# A nanobody against an actinomycete cupin

The target was a cupin from Actinomycetota, possibly one domain of a larger protein, and the binder was a nanobody of 114 residues. The site was a patch of β-strands and adjoining loops. Every structure and binding outcome described here was predicted by computation, and none was measured.

Target sequence: MTAPDNPEIGPIGDRVLYEDEHVRIWEMILEPGQRSPLHHHENDYVVVVVEGDHVTVEPDEASEERSGDGYGSVVVEPGQSVFLHKGATEVAINSGVRRYRDIQVELLG

Starting nanobody, numbered sequentially rather than by an antibody scheme: QVQLVETGGGLVQPGGSLRLSCTASGFTYKPYAFTWYRQAPGKQRELVAVIVPKTGVKNYTDSVRGRFTISRDNTKNMVYLQMNSLKPEDTAVYYCNVDNLDSWGQGTQVTVSS

The predicted pose of the binder on its target:
């Protein structure tokens, strides 16, 4: 098996676009059927959808508790923005047929 | 090693049906998503359908919506693509994938012609 067997906690996005004492801004891109690493949201954050049509968010299988919002399957569209509470440990999956790209703004302070 | 084996292709007349199968093996973890792609001669590989087994979510490209159905056998690591009302434009090599890994099978040829 060349894919990861055991999820290790990874970053919430692919790369940091900006960071100061108040916010950290990430970009995430998933092609159809692609999934993020398992990741944990340590801070409240805003998600802004740049492109995509459908995303599925699944909680970590070993997690005994989910804290935070937004797991499940949702239709998304460009410009859609949502505030989400910290606490989830999850995998995001592009369950659509278009490239998914979002901007995530972590609130640090 | 993850291995993907596609079967079920063949020659069929327009309006006909085929059912493709994909056997995925070599996993040490539970896959999150299964996809079917296709590639016609001289074109890039394009997505056809996606299923997320845990939720049962299914999505399709516009060109096949209403004609093709992706499904999974919960008791096996098998994924299917039921293709109905086939058109010459559906002629391609069809590939399955798991979590959009950069590992591909040989594919299975579908030819729709009079």
């Amino acid at each position: 098996m060349t894919a990861p067997d055991n999820p290790e906690i990874g970053p919430i996005g692919d790369r940091v676009l900006y960071e100061d004492e108040h916010v950290r801004i990430w970009e995430m891109i998933l092609e159809p059927g692609q999934r993020s690493p398992l990741h944990h949201h340590e801070n409240d954050y805003v998600v802004v959808v740049v492109e995509g049509d459908h995303v599925t968010v699944e909680p970590d299988e070993a997690s005994e508790e989910r804290s935070g919002d937004g797991y499940g399957s949702v239709v998304v569209e460009p410009g859609q923005s949502v505030f989400l509470h910290k606490g989830a440990t999850e995998v995001a999956i592009n369950s659509g047929v278009r490239r998914y790209r979002d901007i995530q703004v972590e609130l640090l302070g | 090693q993850v291995q993907l084996v596609e079967t079920g292709g063949g020659l069929v007349q327009p309006g006909g049906s085929l059912r493709l199968s994909c056997t995925a093996s070599g996993f040490t973890y539970k896959p999150y998503a299964f996809t079917w792609y296709r590639q016609a001669p001289g074109k890039q590989r394009e997505l056809v359908a996606v299923i997320v087994p845990k939720t049962g979510v299914k999505n399709y490209t516009d060109s096949v919506r209403g004609r093709f159905t992706i499904s999974r056998d919960n008791t096996k690591n098998m994924v299917y693509l039921q293709m109905n009302s086939l058109k010459p434009e559906d002629t391609a090599v069809y590939y399955c994938n798991v979590d959009n890994l950069d590992s591909w099978g040989q594919g299975t040829q579908v030819t729709v012609s009079s």

In the starting model, binder Tyr32 lay against target Arg35, Val91 and Ile93, and binder Asp99 formed a salt bridge with that same arginine. Binder Tyr37 and Asn100 hydrogen-bonded to the backbone of target Pro32, and binder Asn59 to that of target Ser95. Each trial made one substitution in the incumbent, the best design up to that point.

## Trial 1: Y32K

In the computational screen, Y32K in CDR1 was predicted to strengthen binding. Like the tyrosine, the lysine lay against target Arg35 and Ile93. It gave up target Val91 but added a hydrogen bond to Asn6 and a salt bridge with Glu58, which plausibly outweighed having a positive charge near Arg35.

Binder Tyr29 also settled against target Pro4, Asn6 and Pro7, while binder Asn100 lost its hydrogen bond to target Pro32. This design became the incumbent.

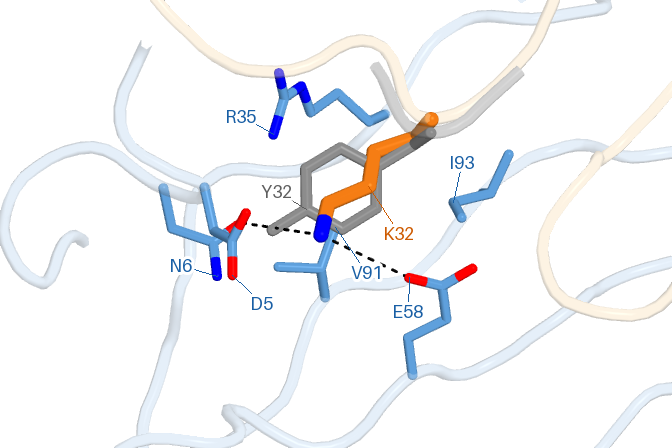
The Y32K substitution, with the old side chain in gray, the new one in orange and target residues, including Asn6, Arg35, Glu58 and Ile93, in blue. Here and below, any dashes link polar atoms that lie close in one sampled model; the description keeps to bonds found in a majority of the models.

## Trial 2: Y29F

Carrying Y29F in CDR1, the binder was predicted to bind much like the incumbent. The tyrosine had rested on target Pro4 through Pro7, whereas phenylalanine made no lasting contact. Binder Lys30 let go of target Pro4 and Asp5, and binder Lys54 lost a salt bridge with target Glu61.

Binder Asn100 regained its bond to target Pro32 and met Gly33, perhaps compensating. Tyr29 was kept.

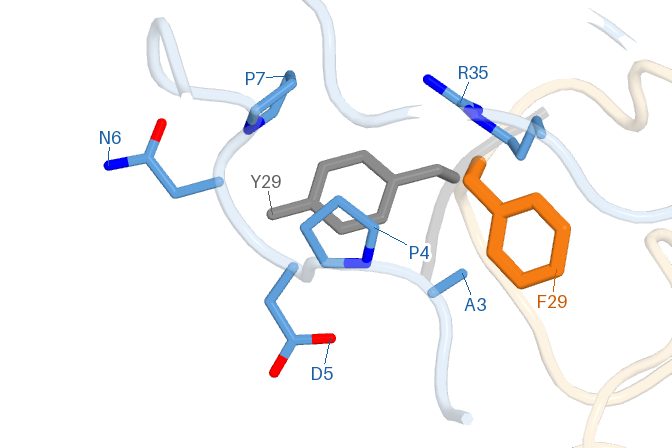
Y29F beside target residues Ala3 through Pro7 and Arg35.

## Trial 3: V57Q

Introduced into CDR2, V57Q was a predicted setback for binding. Glutamine lay against target His54 as valine had, while binder Lys30 lost its contacts with target Pro4 and Asp5. Those had also vanished in trial 2 at no apparent cost, so the contacts left the decline unexplained. Val57 stayed.

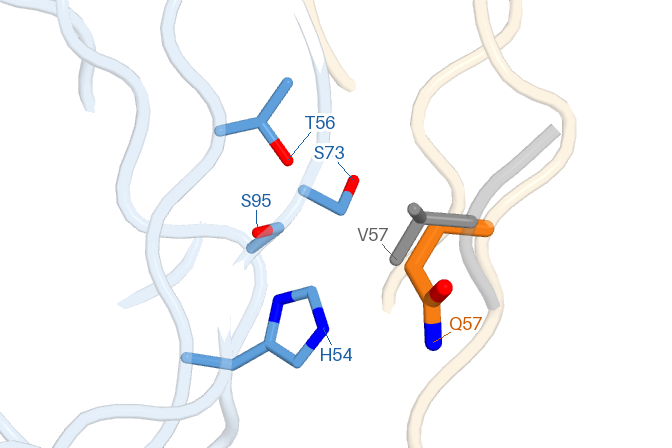
V57Q with target His54, Thr56, Ser73 and Ser95.

## Trial 4: T28N

The computed verdict on T28N in CDR1 was that binding worsened. Threonine had only grazed target Ala3 and Pro4, and asparagine found no consistent partner. Binder Tyr29 slipped off target Asn6 and Pro7, and binder Lys30 lost its backbone hydrogen bond with target Pro4. Removing a β-branched residue may have altered the loop's shape, and the substitution was dropped.

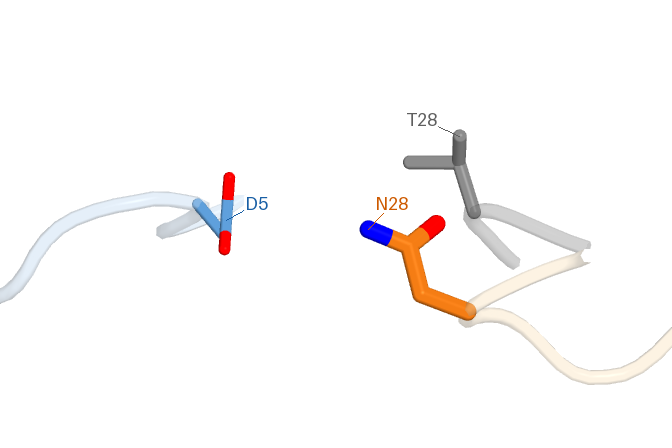
T28N near target Asp5, with the old binder laid onto the new pose.

## Trial 5: K54L

With K54L in CDR2, engagement with the target was expected to be impaired. Leucine preserved the lysine's contact with target Glu58 but could not replace its salt bridge with Glu61. Binder Tyr29 also left target Pro4, Asn6 and Pro7.

A hydrocarbon side chain probably suited two acidic neighbors poorly, although trial 2 suggested that the salt bridge itself was dispensable. Lys54 was retained.

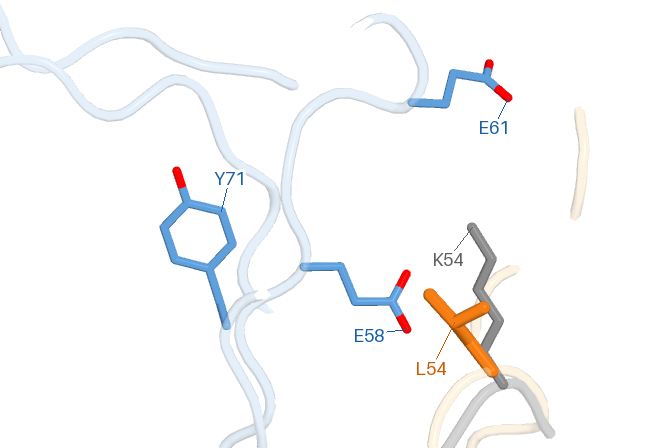
K54L with target Glu58, Glu61 and Tyr71.

## Trial 6: T28V

Against the incumbent, the predicted outcome for T28V was a wash. Valine brushed target Ala3 and Pro4 just as threonine had. Taken with trial 4, this suggested that a β-branched shape mattered more here than the hydroxyl group. The incumbent stood.

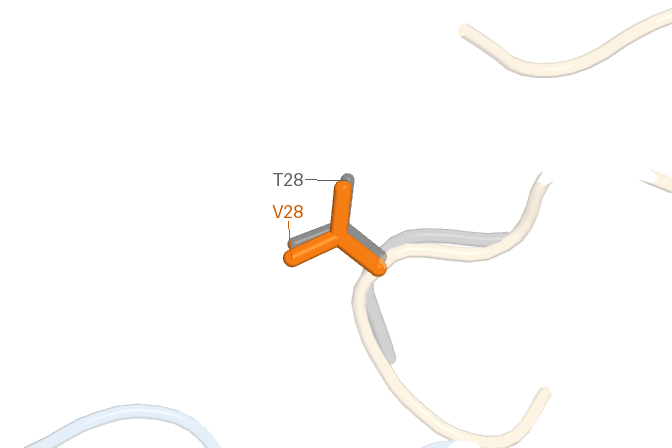
T28V, with no target residue near enough to be drawn.

## Trial 7: D99Y

D99Y in CDR3 was predicted to weaken binding severely. Aspartate had lain against target Arg35 and paired with its charge, whereas the tyrosine variant could not be placed on the target with confidence. Lost charge, added bulk or both may have been responsible. Asp99 remained.

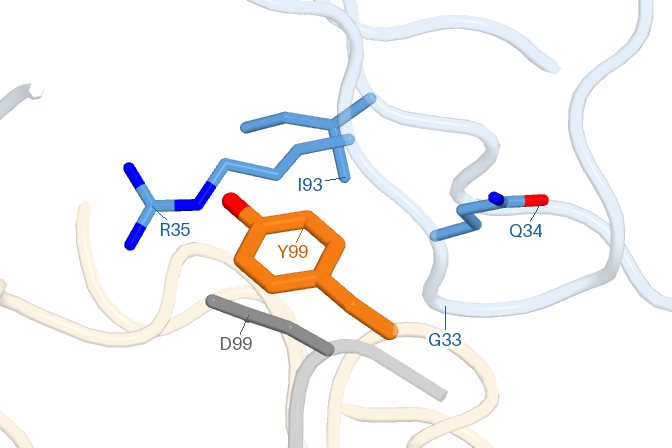
The D99Y variant laid onto the earlier design's pose, with target Gly33, Gln34, Arg35 and Ile93.

## Trial 8: P53V

Carrying P53V in CDR2, the binder was predicted to bind better than the incumbent. Neither proline nor valine kept up any contact with the target. Elsewhere, binder Lys32 gained contact with target Val91, and binder Val57 eased away from target His54.

The benefit was presumably indirect, since replacing proline frees the backbone and may have let the loops seat differently. The design with Y32K and P53V became the incumbent.

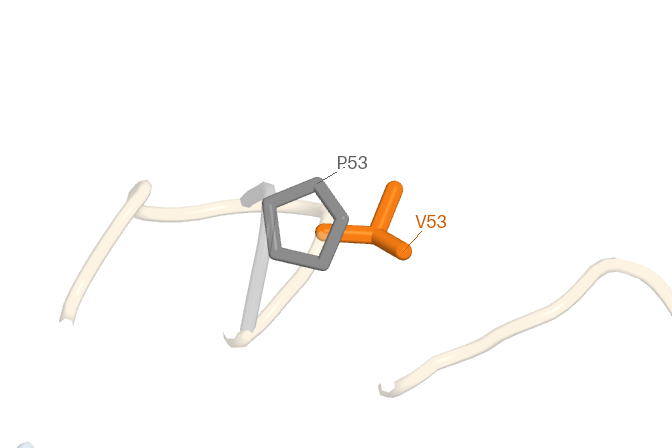
P53V, with no target residue near enough to be drawn.

## Trial 9: A33V

Introduced into CDR1, A33V was a large setback for predicted binding. Alanine had sat directly against target Gly33, and with valine no reliable complex emerged. Glycine lets a partner approach the backbone closely, so there was probably no room for two more methyl groups. Ala33 was kept.

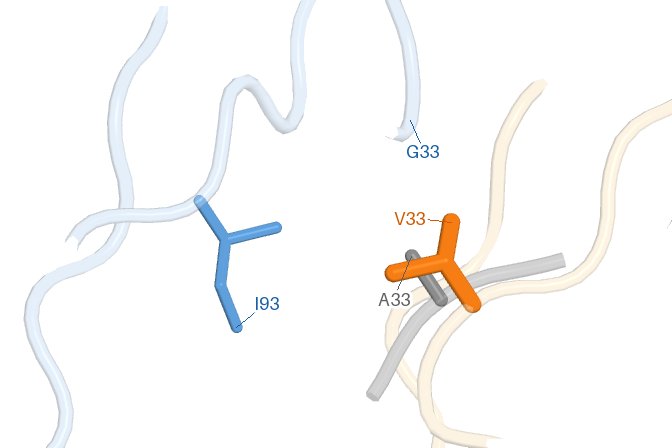
A33V with target Gly33 and Ile93.

## Trial 10: D99E

The computed verdict on D99E was that binding held steady. Glutamate still lay against target Arg35, though without the salt bridge. Binder Asn100 gained contact with target Glu31, while binder Lys30 lost a backbone hydrogen bond to target Arg35 and binder Asn59 lost contact with target His54.

The salt bridge thus seemed inessential, at least while an acidic residue of modest size remained. The incumbent was unchanged.

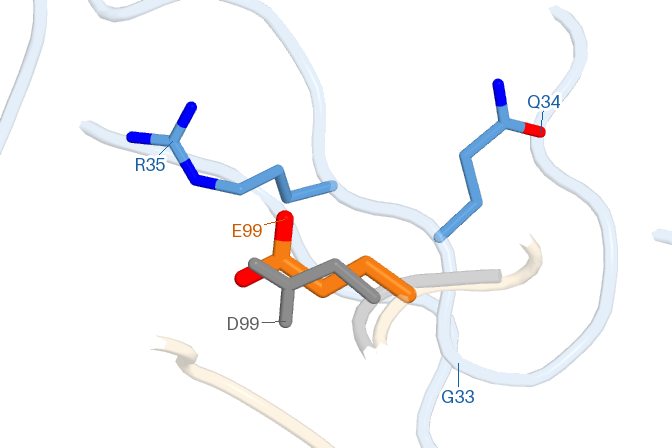
D99E with target Gly33, Gln34 and Arg35.

## Trial 11: F27M

With F27M in CDR1, engagement was expected to be preserved. Phenylalanine and methionine each made only glancing contact with target Ala3, suggesting that this peripheral position did not need an aromatic ring. The substitution was not carried forward.

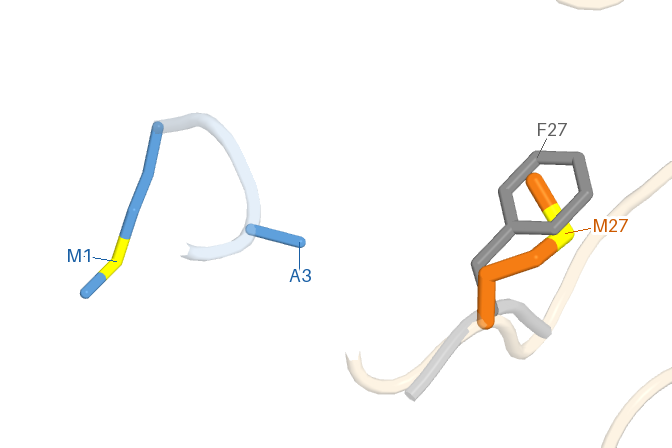
F27M near target Met1 and Ala3.

## Trial 12: T55V

The predicted outcome for T55V in CDR2 was neither gain nor loss. Threonine had no regular partner, while the similarly shaped valine skimmed target Thr56 and Ser73. Binder Val52 also gained contact with target Ile93, but these additions were apparently too small to matter. Thr55 stayed.

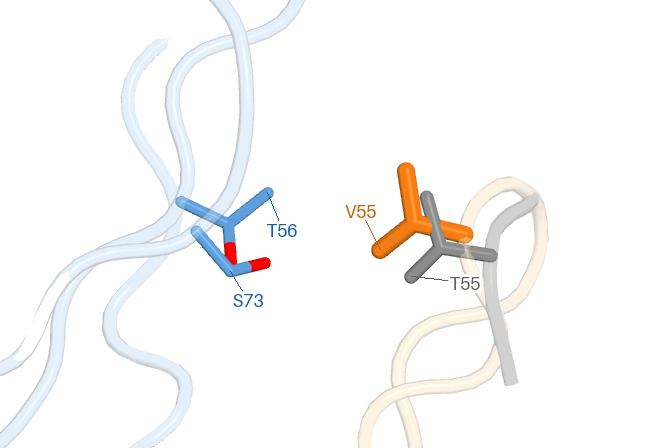
T55V with target Thr56 and Ser73.

## Trial 13: V57E

In the screen, V57E was predicted to leave binding about the same. Where valine had just grazed target His54 and Ser73, glutamate hydrogen-bonded to both and to Thr56. Binder Lys32 exchanged packing against target Val91 for Glu58, and binder Asn59 lost contact with target His54.

The cost of stripping water from a carboxylate may have offset the new bonds. Length alone could not explain trial 3, since glutamine is about the same size. Val57 was retained.

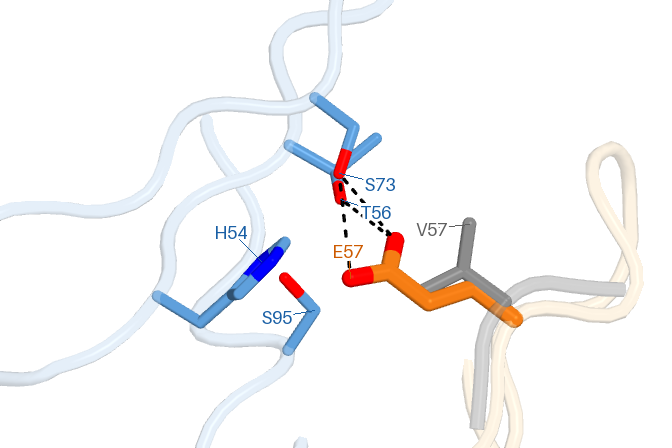
V57E with target His54, Thr56, Ser73 and Ser95.

## Trial 14: F27Y

Carrying F27Y, the binder was expected to bind like the incumbent. Tyrosine rested more fully on target Ala3 than phenylalanine had, but extra contact at this edge seemed to count for little. Phe27 remained.

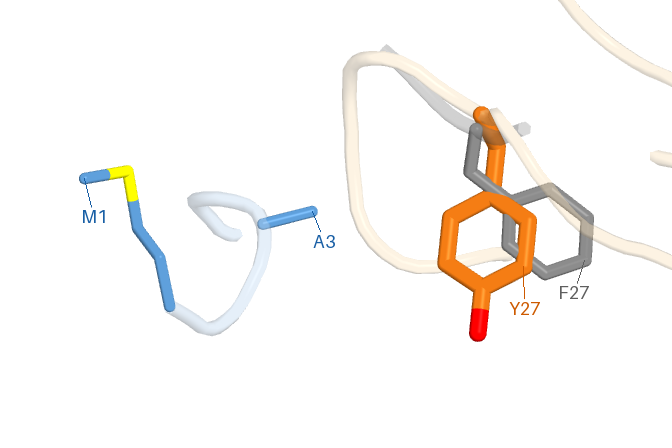
F27Y near target Met1 and Ala3.

## Trial 15: T35R

Introduced into CDR1, T35R was a severe setback for predicted binding. Threonine had lightly touched target Pro32 and Gly33, and the arginine variant yielded no trustworthy binding geometry. A long, charged side chain probably could not fit where the two proteins approached so closely. Thr35 was kept.

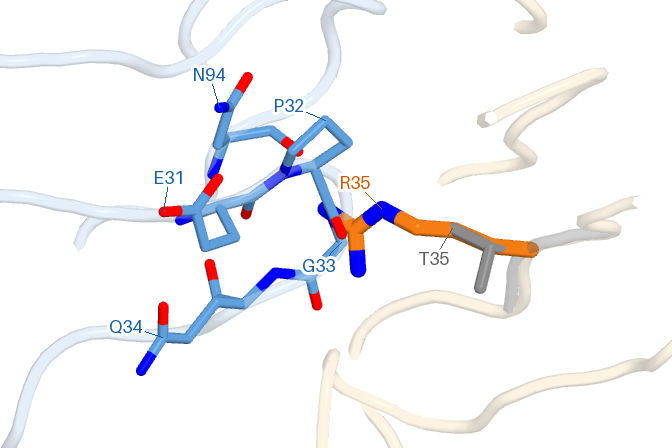
The T35R variant laid onto the earlier design's pose, with target Glu31 through Gln34 and Asn94.

## Trial 16: D99Y

The computed verdict on D99Y, now alongside P53V, was that binding worsened greatly. Aspartate's pairing with target Arg35 again gave way to a complex that could not be modelled with confidence. Since glutamate had been tolerated, the ring's bulk or its lack of charge was the likely cause. The incumbent stood.

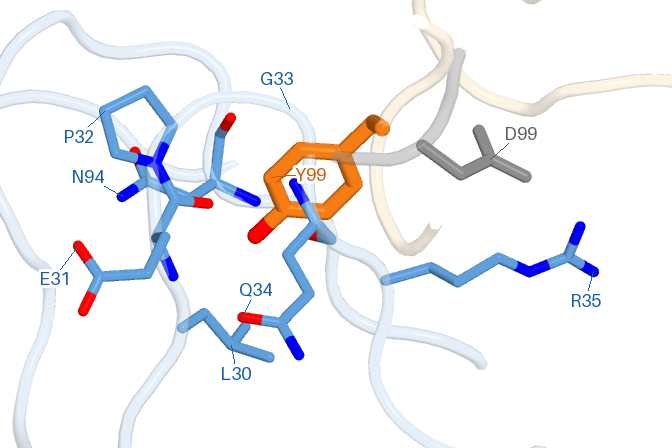
The D99Y variant laid onto the earlier design's pose, with target Leu30 through Arg35 and Asn94.

## Trial 17: N59A

With N59A in CDR2, engagement was expected to be badly impaired. Asparagine had lain against target His54 and hydrogen-bonded to the backbone of Ser95, whereas the alanine variant had no dependable placement. The His54 contact had been lost harmlessly in trials 10 and 13, which pointed to the hydrogen bond as the more important loss. Asn59 was kept.

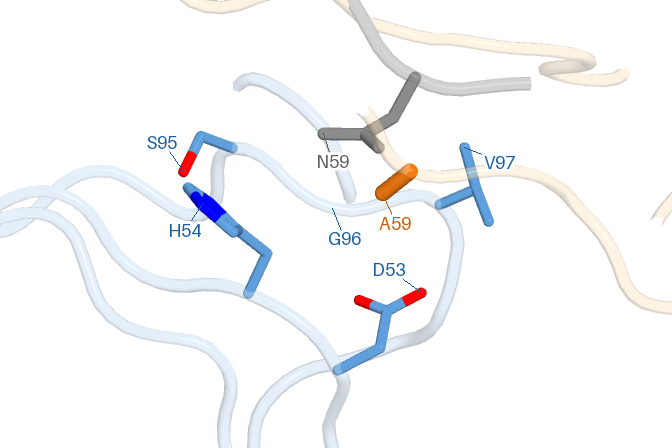
N59A with target His54, Ser95, Gly96 and Val97.

## The resulting design

The best design overall carried Y32K and P53V. It was predicted to bind better than the starting nanobody, with a confidently modelled interface.

Final sequence: QVQLVETGGGLVQPGGSLRLSCTASGFTYKPKAFTWYRQAPGKQRELVAVIVVKTGVKNYTDSVRGRFTISRDNTKNMVYLQMNSLKPEDTAVYYCNVDNLDSWGQGTQVTVSS

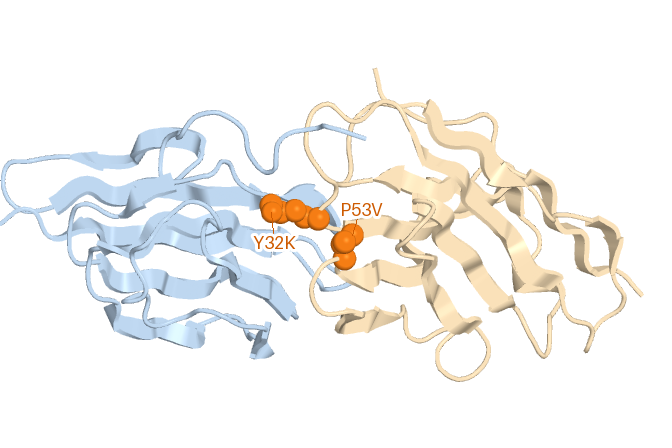
The final complex, with the target in pale blue, the binder in pale orange and the side chains that differ from the start as orange spheres.

## What this target wants from a binder

The predictions favored lysine over tyrosine at binder position 32, where it could lie along target Ile93 and reach Asn6 and Glu58. They also favored lysine over leucine at binder position 54, beside target Glu58 and Glu61, an acidic residue at 99 facing target Arg35, and asparagine at 59 to bond with the target's Ser95 backbone.

Near target Pro32 and Gly33, the models favored small residues at binder positions 33 and 35. Valine outperformed proline at binder position 53, and threonine or valine suited 28, apparently through loop shape. Binder Tyr37, Leu47, Val50 and Val52 completed the modelled interface around the target's Pro32 and Ser95 loops, but were never varied.

The predictions weighed most heavily against enlarging binder position 33 or 35, placing tyrosine at 99 or trimming Asn59 to alanine, and less heavily against asparagine at 28, leucine at 54 and glutamine at 57. Extra contacts at binder positions 27, 55 and 57 brought no predicted gain.